Antibody variants against a PaREP1 family protein

The starting design is an antibody Fv whose loops sit against a mostly helical surface of a PaREP1 family protein from Sulfolobaceae. All structures and binding effects here are computed, and would take experiments to confirm.

Target sequence: METLNESKKEFYTYFISTSKFYYDLSNTVNSPIVVCEMLYEAINAGIKLLSYYFSLQDKPRTEVVKELSSILGDWVEYYWNLGLTLHYDCYLSGNVDEDDIPLYENQVKDFISRVEEVVFG

Starting design: VH: QVQLVQSGAEVKKPGASVKVSCKASGYTIEYNPMNWMRQAPGQGLEWMGWILLAMDDITYADKFQGRVTFTLDTSISTAYMELSRLRSDDTAVYYCARVSMKYLGALAYWGQGTLVTVSS VL: DVVMTQSPLSLPVTLGQPASISCRSSQSLVFTDDDSMLHWYLQKPGQSPQLLIYLASNRLSGVPDRFSGSGSGTDFTLKISRVEAEDVGVYYCMQNLNGPYTFGQGTKLEIK

Computed backbone of the complex, before any changes:
């Protein structure tokens, strides 16, 4: 079992904390489209963390997601596609049903848990 | 509200091609997977594949590989499915459907269907 | 390919009586510990399929509470506690865990 050295552990901890921060922030906001963007940023931070963890940080996001999915499973691509919906459909276009916000929040929470398991294990 | 409106019924001869359109409203078609299914008369549903332009992801079910093409025209919010070298057993109602990511990709929104009849 | 098998294929039911439809997959459909990627659709006569139940047990908004789904992994059940005339049609289970995505054969529910 490999352990993270202390510098890498601090670096990865920053990213997972950023992801959790955006998730927590989304729970304090009453605007549905702002909630969507905060949830997208939580996903984005988690994907960034995985990209650094697997040495993919210099690749385009679409390639990163495809390679991470090959390594970790289709759940990576699924959650990134959720992020696309949150950012482009909900936040930028205003196409949101307020009743769906709790479902999105639960899914992002599950994503953060999966990323945390992969990196910190 | 998400709506999907498909092109009208088609009658084709064996060996021809058909292009079915699916006009979307209520969402941005390049950022959500568009799925295609078909249903032969009196039969069940069959998944043909999907297109997600934002990820350059076009996936065809093996049965249709080489005969089907999915495209999008984002300027008019319309998806297309083209099936070539038609056979009589391609007679079916063809559906477009959008996934809902909040339901882990369940097919939540369906077009009305397009009947394609292939007969000599 | 994941094979989805429904039983029964034909289901005549007296109005007001319960109905039960079984769906079995050839492979586990578990996505998370709590969620299986199995969904139920109703296709009413002359209409497109409509989603009723997602992730095995969750009713879509507007679906009557007489519909319930249960099961996990490979074995799933859709129940209607009291069948009404508007419930007539063909019910499909569907999996989207592994491509190609596959449907059950359908269960035709009819009123006796």
């Amino acid at each position: 079992m490999e352990t993270l050295n202390e510098s890498k552990k601090e670096f990865y901890t920053y990213f997972i904390s950023t992801s959790k921060f955006y998730y927590d922030l989304s729970n304090t906001v009453n605007s549905p489209i702002v909630v969507c963007e905060m949830l997208y940023e939580a996903i984005n931070a988690g994907i960034k963390l995985l990209s650094y963890y697997f040495s993919l940080q210099d690749k385009p996001r679409t390639e990163v997601v495809k390679e991470l999915s090959s390594i970790l499973g289709d759940w990576v691509e699924y959650y990134w596609n959720l992020g696309l919906t949150l950012h482009y459909d909900c936040y930028l276009s205003g196409n949101v049903d307020e009743d769906d916000i709790p479902l999105y929040e639960n899914q992002v929470k599950d994503f953060i848990s999966r990323v945390e398991e992969v990196v910190f294990g | 509200q998400v709506q999907l409106v498909q092109s009208g019924a088609e009658v084709k001869k064996p060996g021809a091609s058909v292009k079915v359109s699916c006009k979307a409203s209520g969402y941005t078609i390049e950022y959500n997977p568009m799925n295609w299914m078909r249903q032969a008369p009196g039969q069940g549903l069959e998944w043909m594949g999907w297109i997600l332009l934002a990820m350059d992801d076009i996936t065809y079910a093996d049965k249709f590989q080489g005969r089907v093409t999915f495209t999008l025209d984002t300027s008019i919010s319309t998806a297309y499915m083209e099936l070539s070298r038609l056979r009589s057993d391609d007679t079916a109602v063809y559906y477009c459907a959008r996934v809902s990511m909040k339901y882990l990709g369940a097919l939540a929104y369906w077009g009305q269907g397009t009947l394609v009849t292939v007969s000599s | 390919d994941v094979v989805m098998t429904q039983s029964p294929l034909s289901l005549p039911v007296t109005l007001g009586q319960p109905a039960s439809i079984s769906c079995r997959s050839s492979q586990s459909l578990v996505f998370t510990d709590d969620d299986s990627m199995l969904h139920w659709y109703l296709q009413k006569p002359g209409q497109s399929p409509q989603l009723l139940i997602y992730l095995a047990s969750n009713r879509l908004s507007g679906v009557p509470d007489r519909f319930s789904g249960s099961g996990s992994g490979t074995d799933f059940t859709l129940k209607i506690s009291r069948v009404e005339a508007e419930d007539v049609g063909v019910y499909y289970c569907m999996q989207n865990l592994n491509g190609p995505y596959t449907f059950g054969q359908g269960t035709k529910l009819e009123i006796k």

Residues are numbered sequentially along each chain, not by an antibody scheme, and those called heavy or light belong to the binder. In CDR-H3, heavy M101 lies against target Y78, N81 and L82, while heavy R98 and K102 form salt bridges with target D89 and D100, respectively. Heavy Y31 meets target Y88, heavy M55 covers target T62, V65 and W80, and light F31 rests on target W75. Each design is built from, and compared with, the current lead, which at first is this starting design.

1. What happens when heavy D57S and heavy K102T are made together? The design ranks worse, and the current lead stays. Heavy D57 sits near the like-charged target E77, while heavy K102 pairs with target D100 and lies along L103 and Y104. The substitutions remove both a possible repulsion and an attraction, but the variant cannot be placed reliably, and neither can be blamed alone.

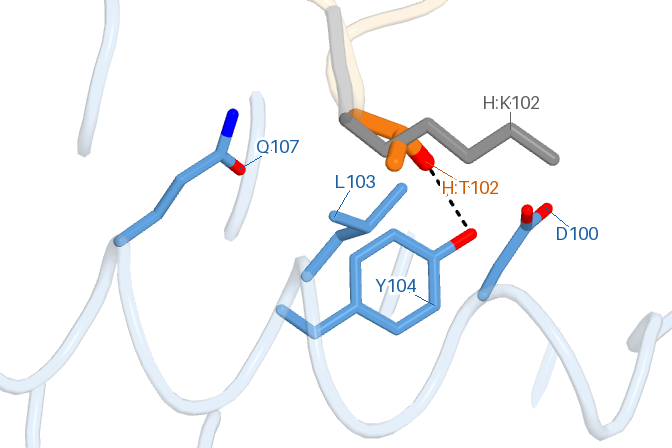
Heavy K102T beside target D100, L103, Y104 and Q107, with the old side chain gray, the new one orange and the target's residues blue. The close-ups each come from a single predicted structure, whose polar contacts are dashed; the description keeps to bonds found in a majority of the models.

2. How does heavy T28Y, in CDR-H1, fare? It ranks far better and becomes the current lead. A backbone hydrogen bond to target D89 gives way to contact between the new tyrosine and target Y88, and heavy M101 also reaches target T85. The added aromatic packing may explain the gain.

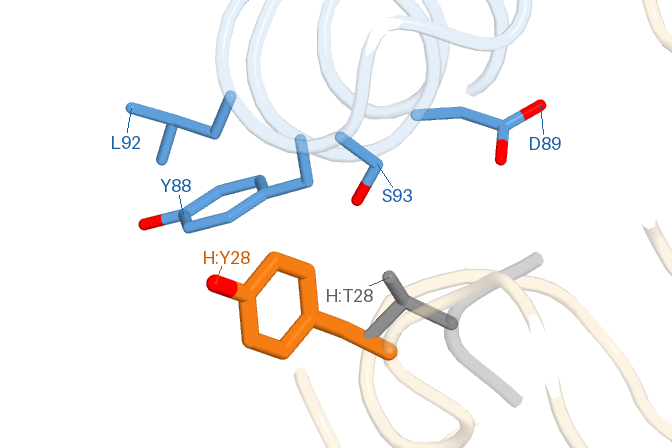
Heavy T28Y with target Y88, D89, L92 and S93.

3. What about heavy Y28F combined with heavy A54I? The pair is predicted to destabilize the complex greatly and is dropped. In CDR-H2, isoleucine lies against target L84 and Y88, where alanine makes little contact, but phenylalanine at heavy 28 only grazes Y88. Either the missing hydroxyl or crowding by isoleucine could be responsible.

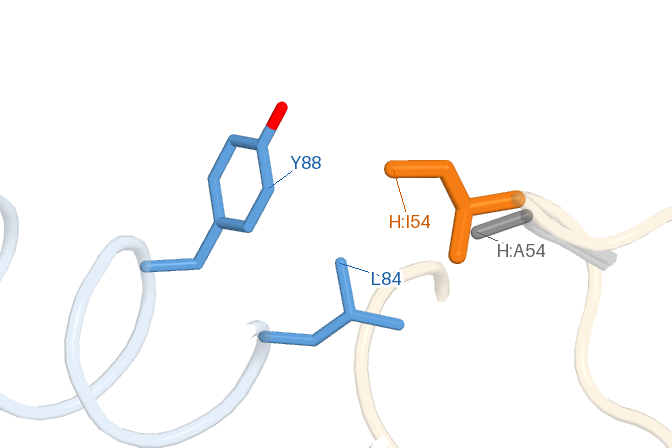
Heavy A54I with target L84 and Y88.

4. Does heavy L52N, in CDR-H2, change the ranking? It ranks far worse, so leucine stays. The leucine only brushes target N81, yet with asparagine no dependable binding arrangement emerges. Direct contacts do not explain this; perhaps the hydrophobic side chain supports the loop's shape.

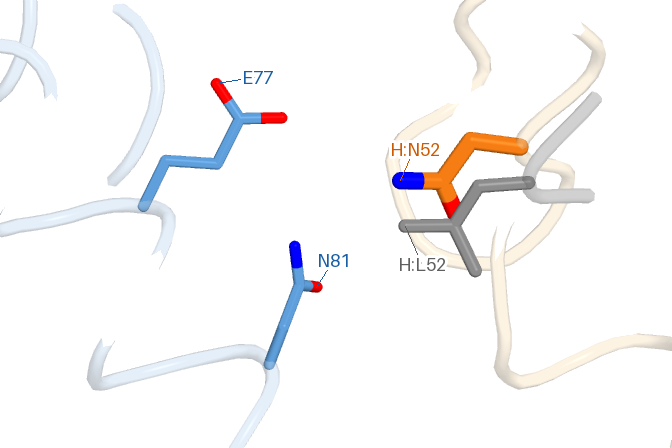
Heavy L52N near target E77 and N81.

5. What follows from heavy M101T? A large destabilization is predicted, and methionine is retained. Its long, flexible side chain spans target Y78, N81, L82 and T85. The short, branched threonine probably cannot fill that space, though the variant's position on the target is uncertain.

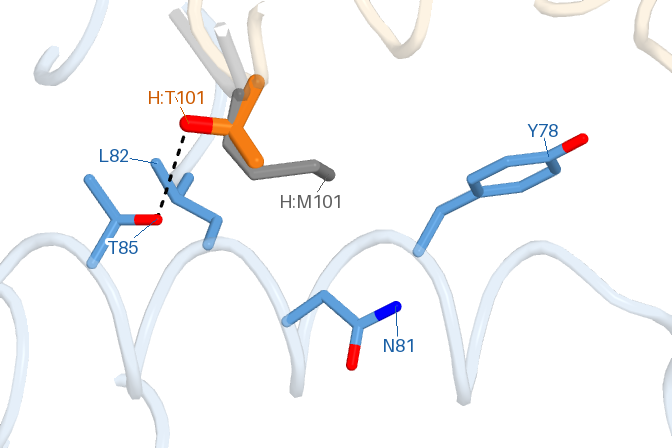
Heavy M101T with target Y78, N81, L82 and T85.

6. Where does heavy R98I rank? Far worse than the current lead, which stands. Isoleucine has neither the charge nor the reach to replace arginine's salt bridge to target D89. The variant has no trustworthy placement, suggesting that this charge pair helps anchor CDR-H3.

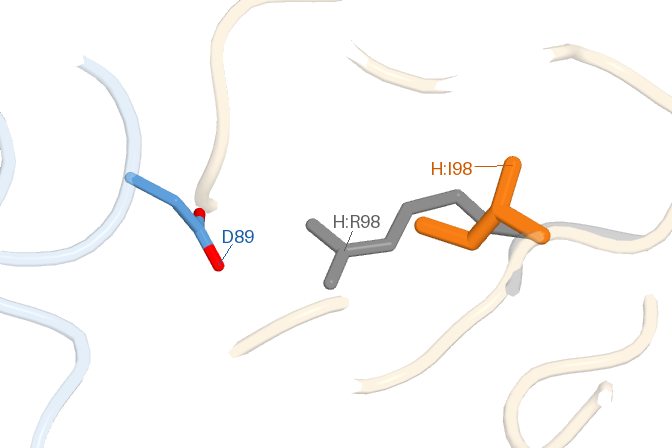
Heavy R98I near target D89, with the variant overlaid on the earlier design's pose.

7. What does heavy W50K do in CDR-H2? It is predicted to destabilize the complex and is set aside. Tryptophan makes only slight contact with target E77 and N81, whereas lysine forms a salt bridge with E77. That bridge apparently cannot repay the loss of a large ring that may brace the antibody's own loops.

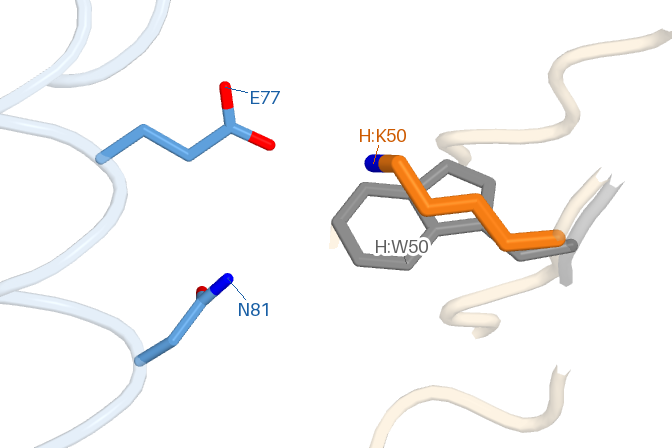
Heavy W50K near target E77 and N81.

8. And how does heavy L52K compare? It ranks far worse and is not kept. Lysine bridges to target E77, and heavy A54 and M55 gain contacts with target T62 and K66, respectively. However, heavy M55 leaves target T62 and W80, and heavy Y103 leaves target L103. Together with design 4, this suggests that leucine organizes the surrounding interface in a way these polar replacements do not.

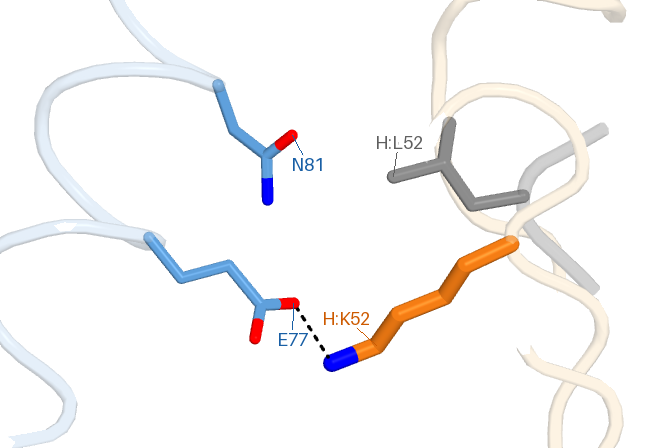
Heavy L52K near target E77 and N81.

9. What comes of pairing heavy Y28T with heavy K102A? The design ranks better, and both substitutions pass into the current lead. Threonine trades the contact with target Y88 for hydrogen bonding to D89. Alanine loses the salt bridge but still fits against target D100, L103 and Y104 and keeps the backbone hydrogen bond to Q107. Because heavy 28 is back to threonine, heavy K102A alone accounts for the gain over the starting design. A small nonpolar side chain may fit here without the cost of immobilizing lysine and stripping away its water.

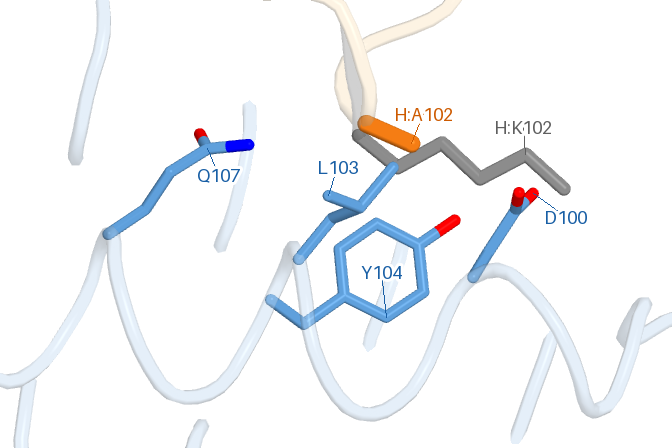
Heavy K102A with target D100, L103, Y104 and Q107.

10. How does the complex respond to light F31L, in CDR-L1? The substitution is predicted to destabilize it, so phenylalanine remains. The ring nestles against target W75, Y78 and Y79, and the residue makes a backbone hydrogen bond to target R114. Leucine retains only the W75 contact, so this aromatic patch seems to prefer a broad, flat partner.

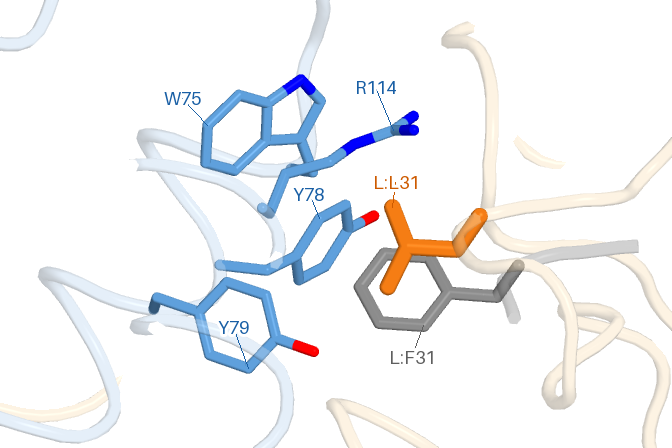
Light F31L with target W75, Y78, Y79 and R114.

11. What is the effect of light L97F, in CDR-L3? The ranking hardly moves, and the current lead is unchanged. Both side chains merely skim target D74 and Y78, which suggests a peripheral position. A new contact between heavy M55 and target L84 brings no evident benefit.

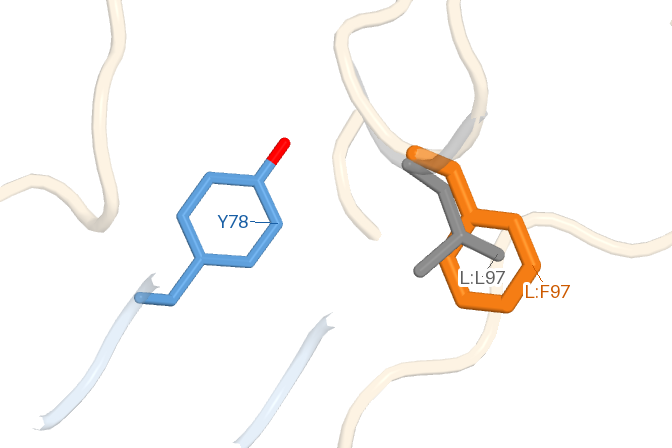
Light L97F near target Y78.

12. How do heavy T28Y and light T32N fare together? They rank about level with the current lead and are not carried forward. Asparagine sits closer against target D110, and light Y54 reaches target L103. The tyrosine at heavy 28, however, gives up hydrogen bonding to target D89 and only brushes Y88. The effects may cancel, or the tyrosine's benefit in design 2 may depend on the surrounding sequence.

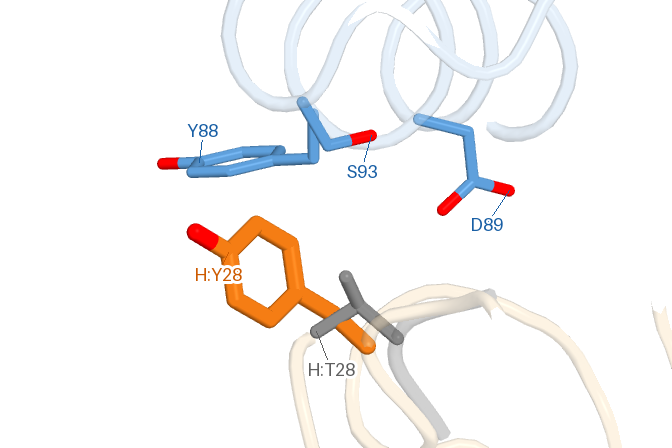
Heavy T28Y with target Y88, D89 and S93.

13. What happens with heavy M101P? It is predicted to destabilize the complex strongly and is discarded. Proline keeps the contacts with target L82 and T85 and the backbone hydrogen bond to Q107, but misses Y78 and N81. Light F31 also loses target Y78. As with threonine, a shorter side chain seems unable to cover the site.

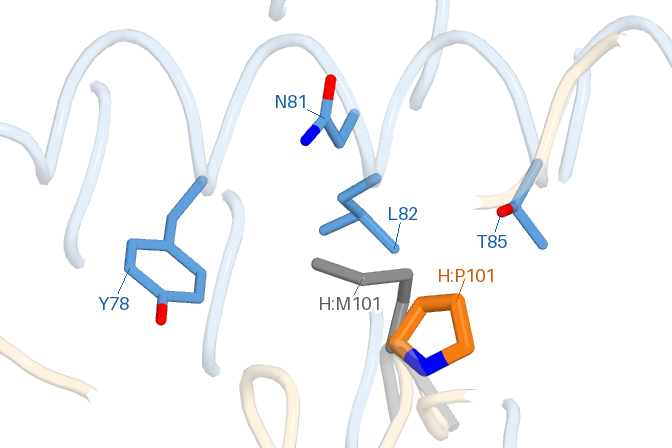
Heavy M101P with target Y78, N81, L82 and T85.

14. Where does heavy L104G, in CDR-H3, leave the design? It ranks better and takes over as the current lead. Leucine lies against target Q107, while glycine scarcely reaches target Y78. Hydrogen bonds also disappear, from heavy A102 to target Q107 and from light N96 and Y101 to target Y78. These losses do not explain the gain; glycine may relieve crowding or let the loop relax.

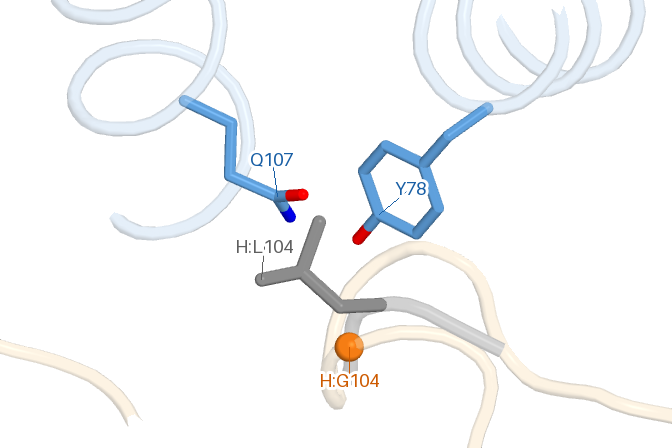
Heavy L104G near target Y78 and Q107.

15. Does heavy T28S make a difference? Predicted stability is essentially unchanged, and threonine stays. Serine preserves the backbone hydrogen bond to target D89, so threonine's methyl group appears dispensable. Heavy N32 gains hydrogen bonds to target T85 and D89 without lifting the rank.

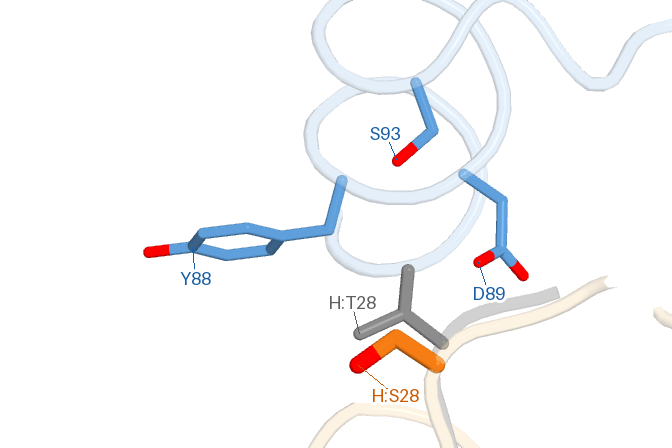
Heavy T28S with target Y88, D89 and S93.

16. How does heavy M101P fare now that heavy 104 is glycine? It again ranks far worse and is dropped. Proline still holds target L82 and T85 while losing Y78 and N81, and heavy G26 loses its backbone hydrogen bond to target N95. Any extra loop flexibility does not appear to replace methionine's reach.

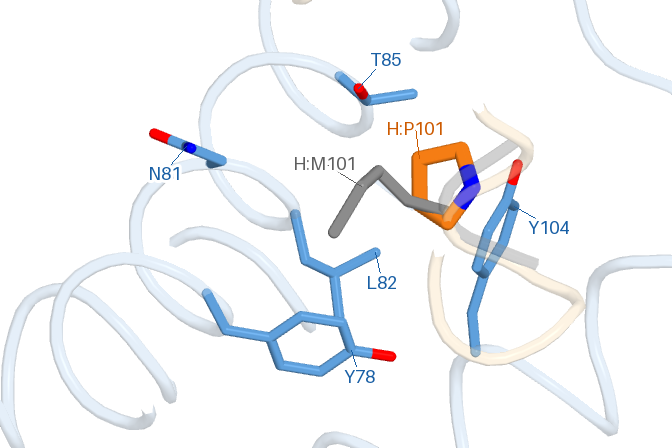
Heavy M101P with target Y78, N81, L82, T85 and Y104.

17. What does heavy Y31K bring to CDR-H1? The prediction is a much less stable complex, so tyrosine is kept. Its ring rests against target L84 and Y88, a largely nonpolar surface that probably suits a charged lysine poorly. The variant's placement is too uncertain to describe new contacts.

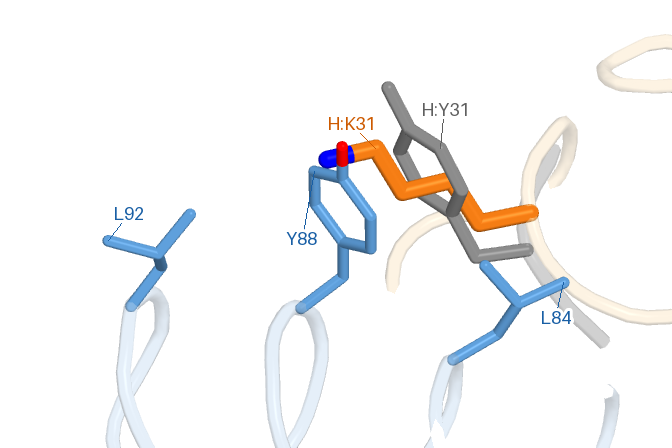
Heavy Y31K with target L84, Y88 and L92, with the variant overlaid on the earlier design's pose.

Design 14 is the best overall. It differs from the starting design by heavy K102A and L104G, ranks far better, and has a confidently modelled interface.

Final design: VH: QVQLVQSGAEVKKPGASVKVSCKASGYTIEYNPMNWMRQAPGQGLEWMGWILLAMDDITYADKFQGRVTFTLDTSISTAYMELSRLRSDDTAVYYCARVSMAYGGALAYWGQGTLVTVSS VL: DVVMTQSPLSLPVTLGQPASISCRSSQSLVFTDDDSMLHWYLQKPGQSPQLLIYLASNRLSGVPDRFSGSGSGTDFTLKISRVEAEDVGVYYCMQNLNGPYTFGQGTKLEIK

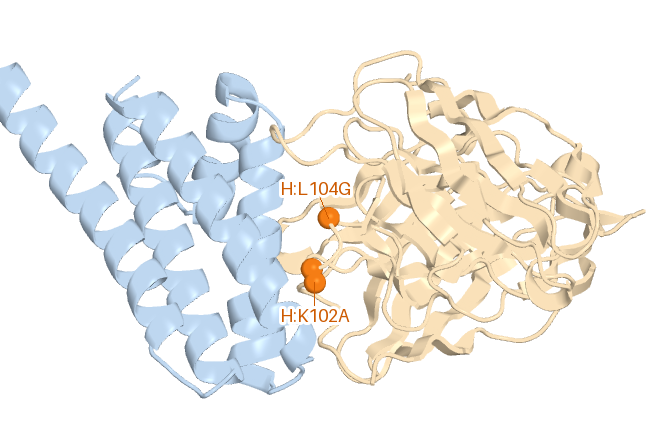
The whole final complex, with the target pale blue, the binder pale orange and the side chains that differ from the start as orange spheres.

Against this target, the predictions favor close coverage of the nonpolar and aromatic helix surfaces. That means a long, flexible methionine at heavy 101 across target Y78, N81, L82 and T85, an aromatic ring at light 31 for target W75, Y78 and Y79, and tyrosine at heavy 31 for target L84 and Y88. Arginine at heavy 98 supplies the charge partner for target D89. Heavy M55 covers target T62, V65 and W80, although no design tests a replacement.

Around these residues, the predictions favor small side chains in CDR-H3, with alanine at heavy 102 and glycine at heavy 104. Threonine or serine serves at heavy 28, where tyrosine's advantage is not consistent. They disfavor shortening heavy 101, removing the rings at heavy 31 or light 31, and putting polar residues in place of heavy W50 or L52, even when that creates a salt bridge to target E77.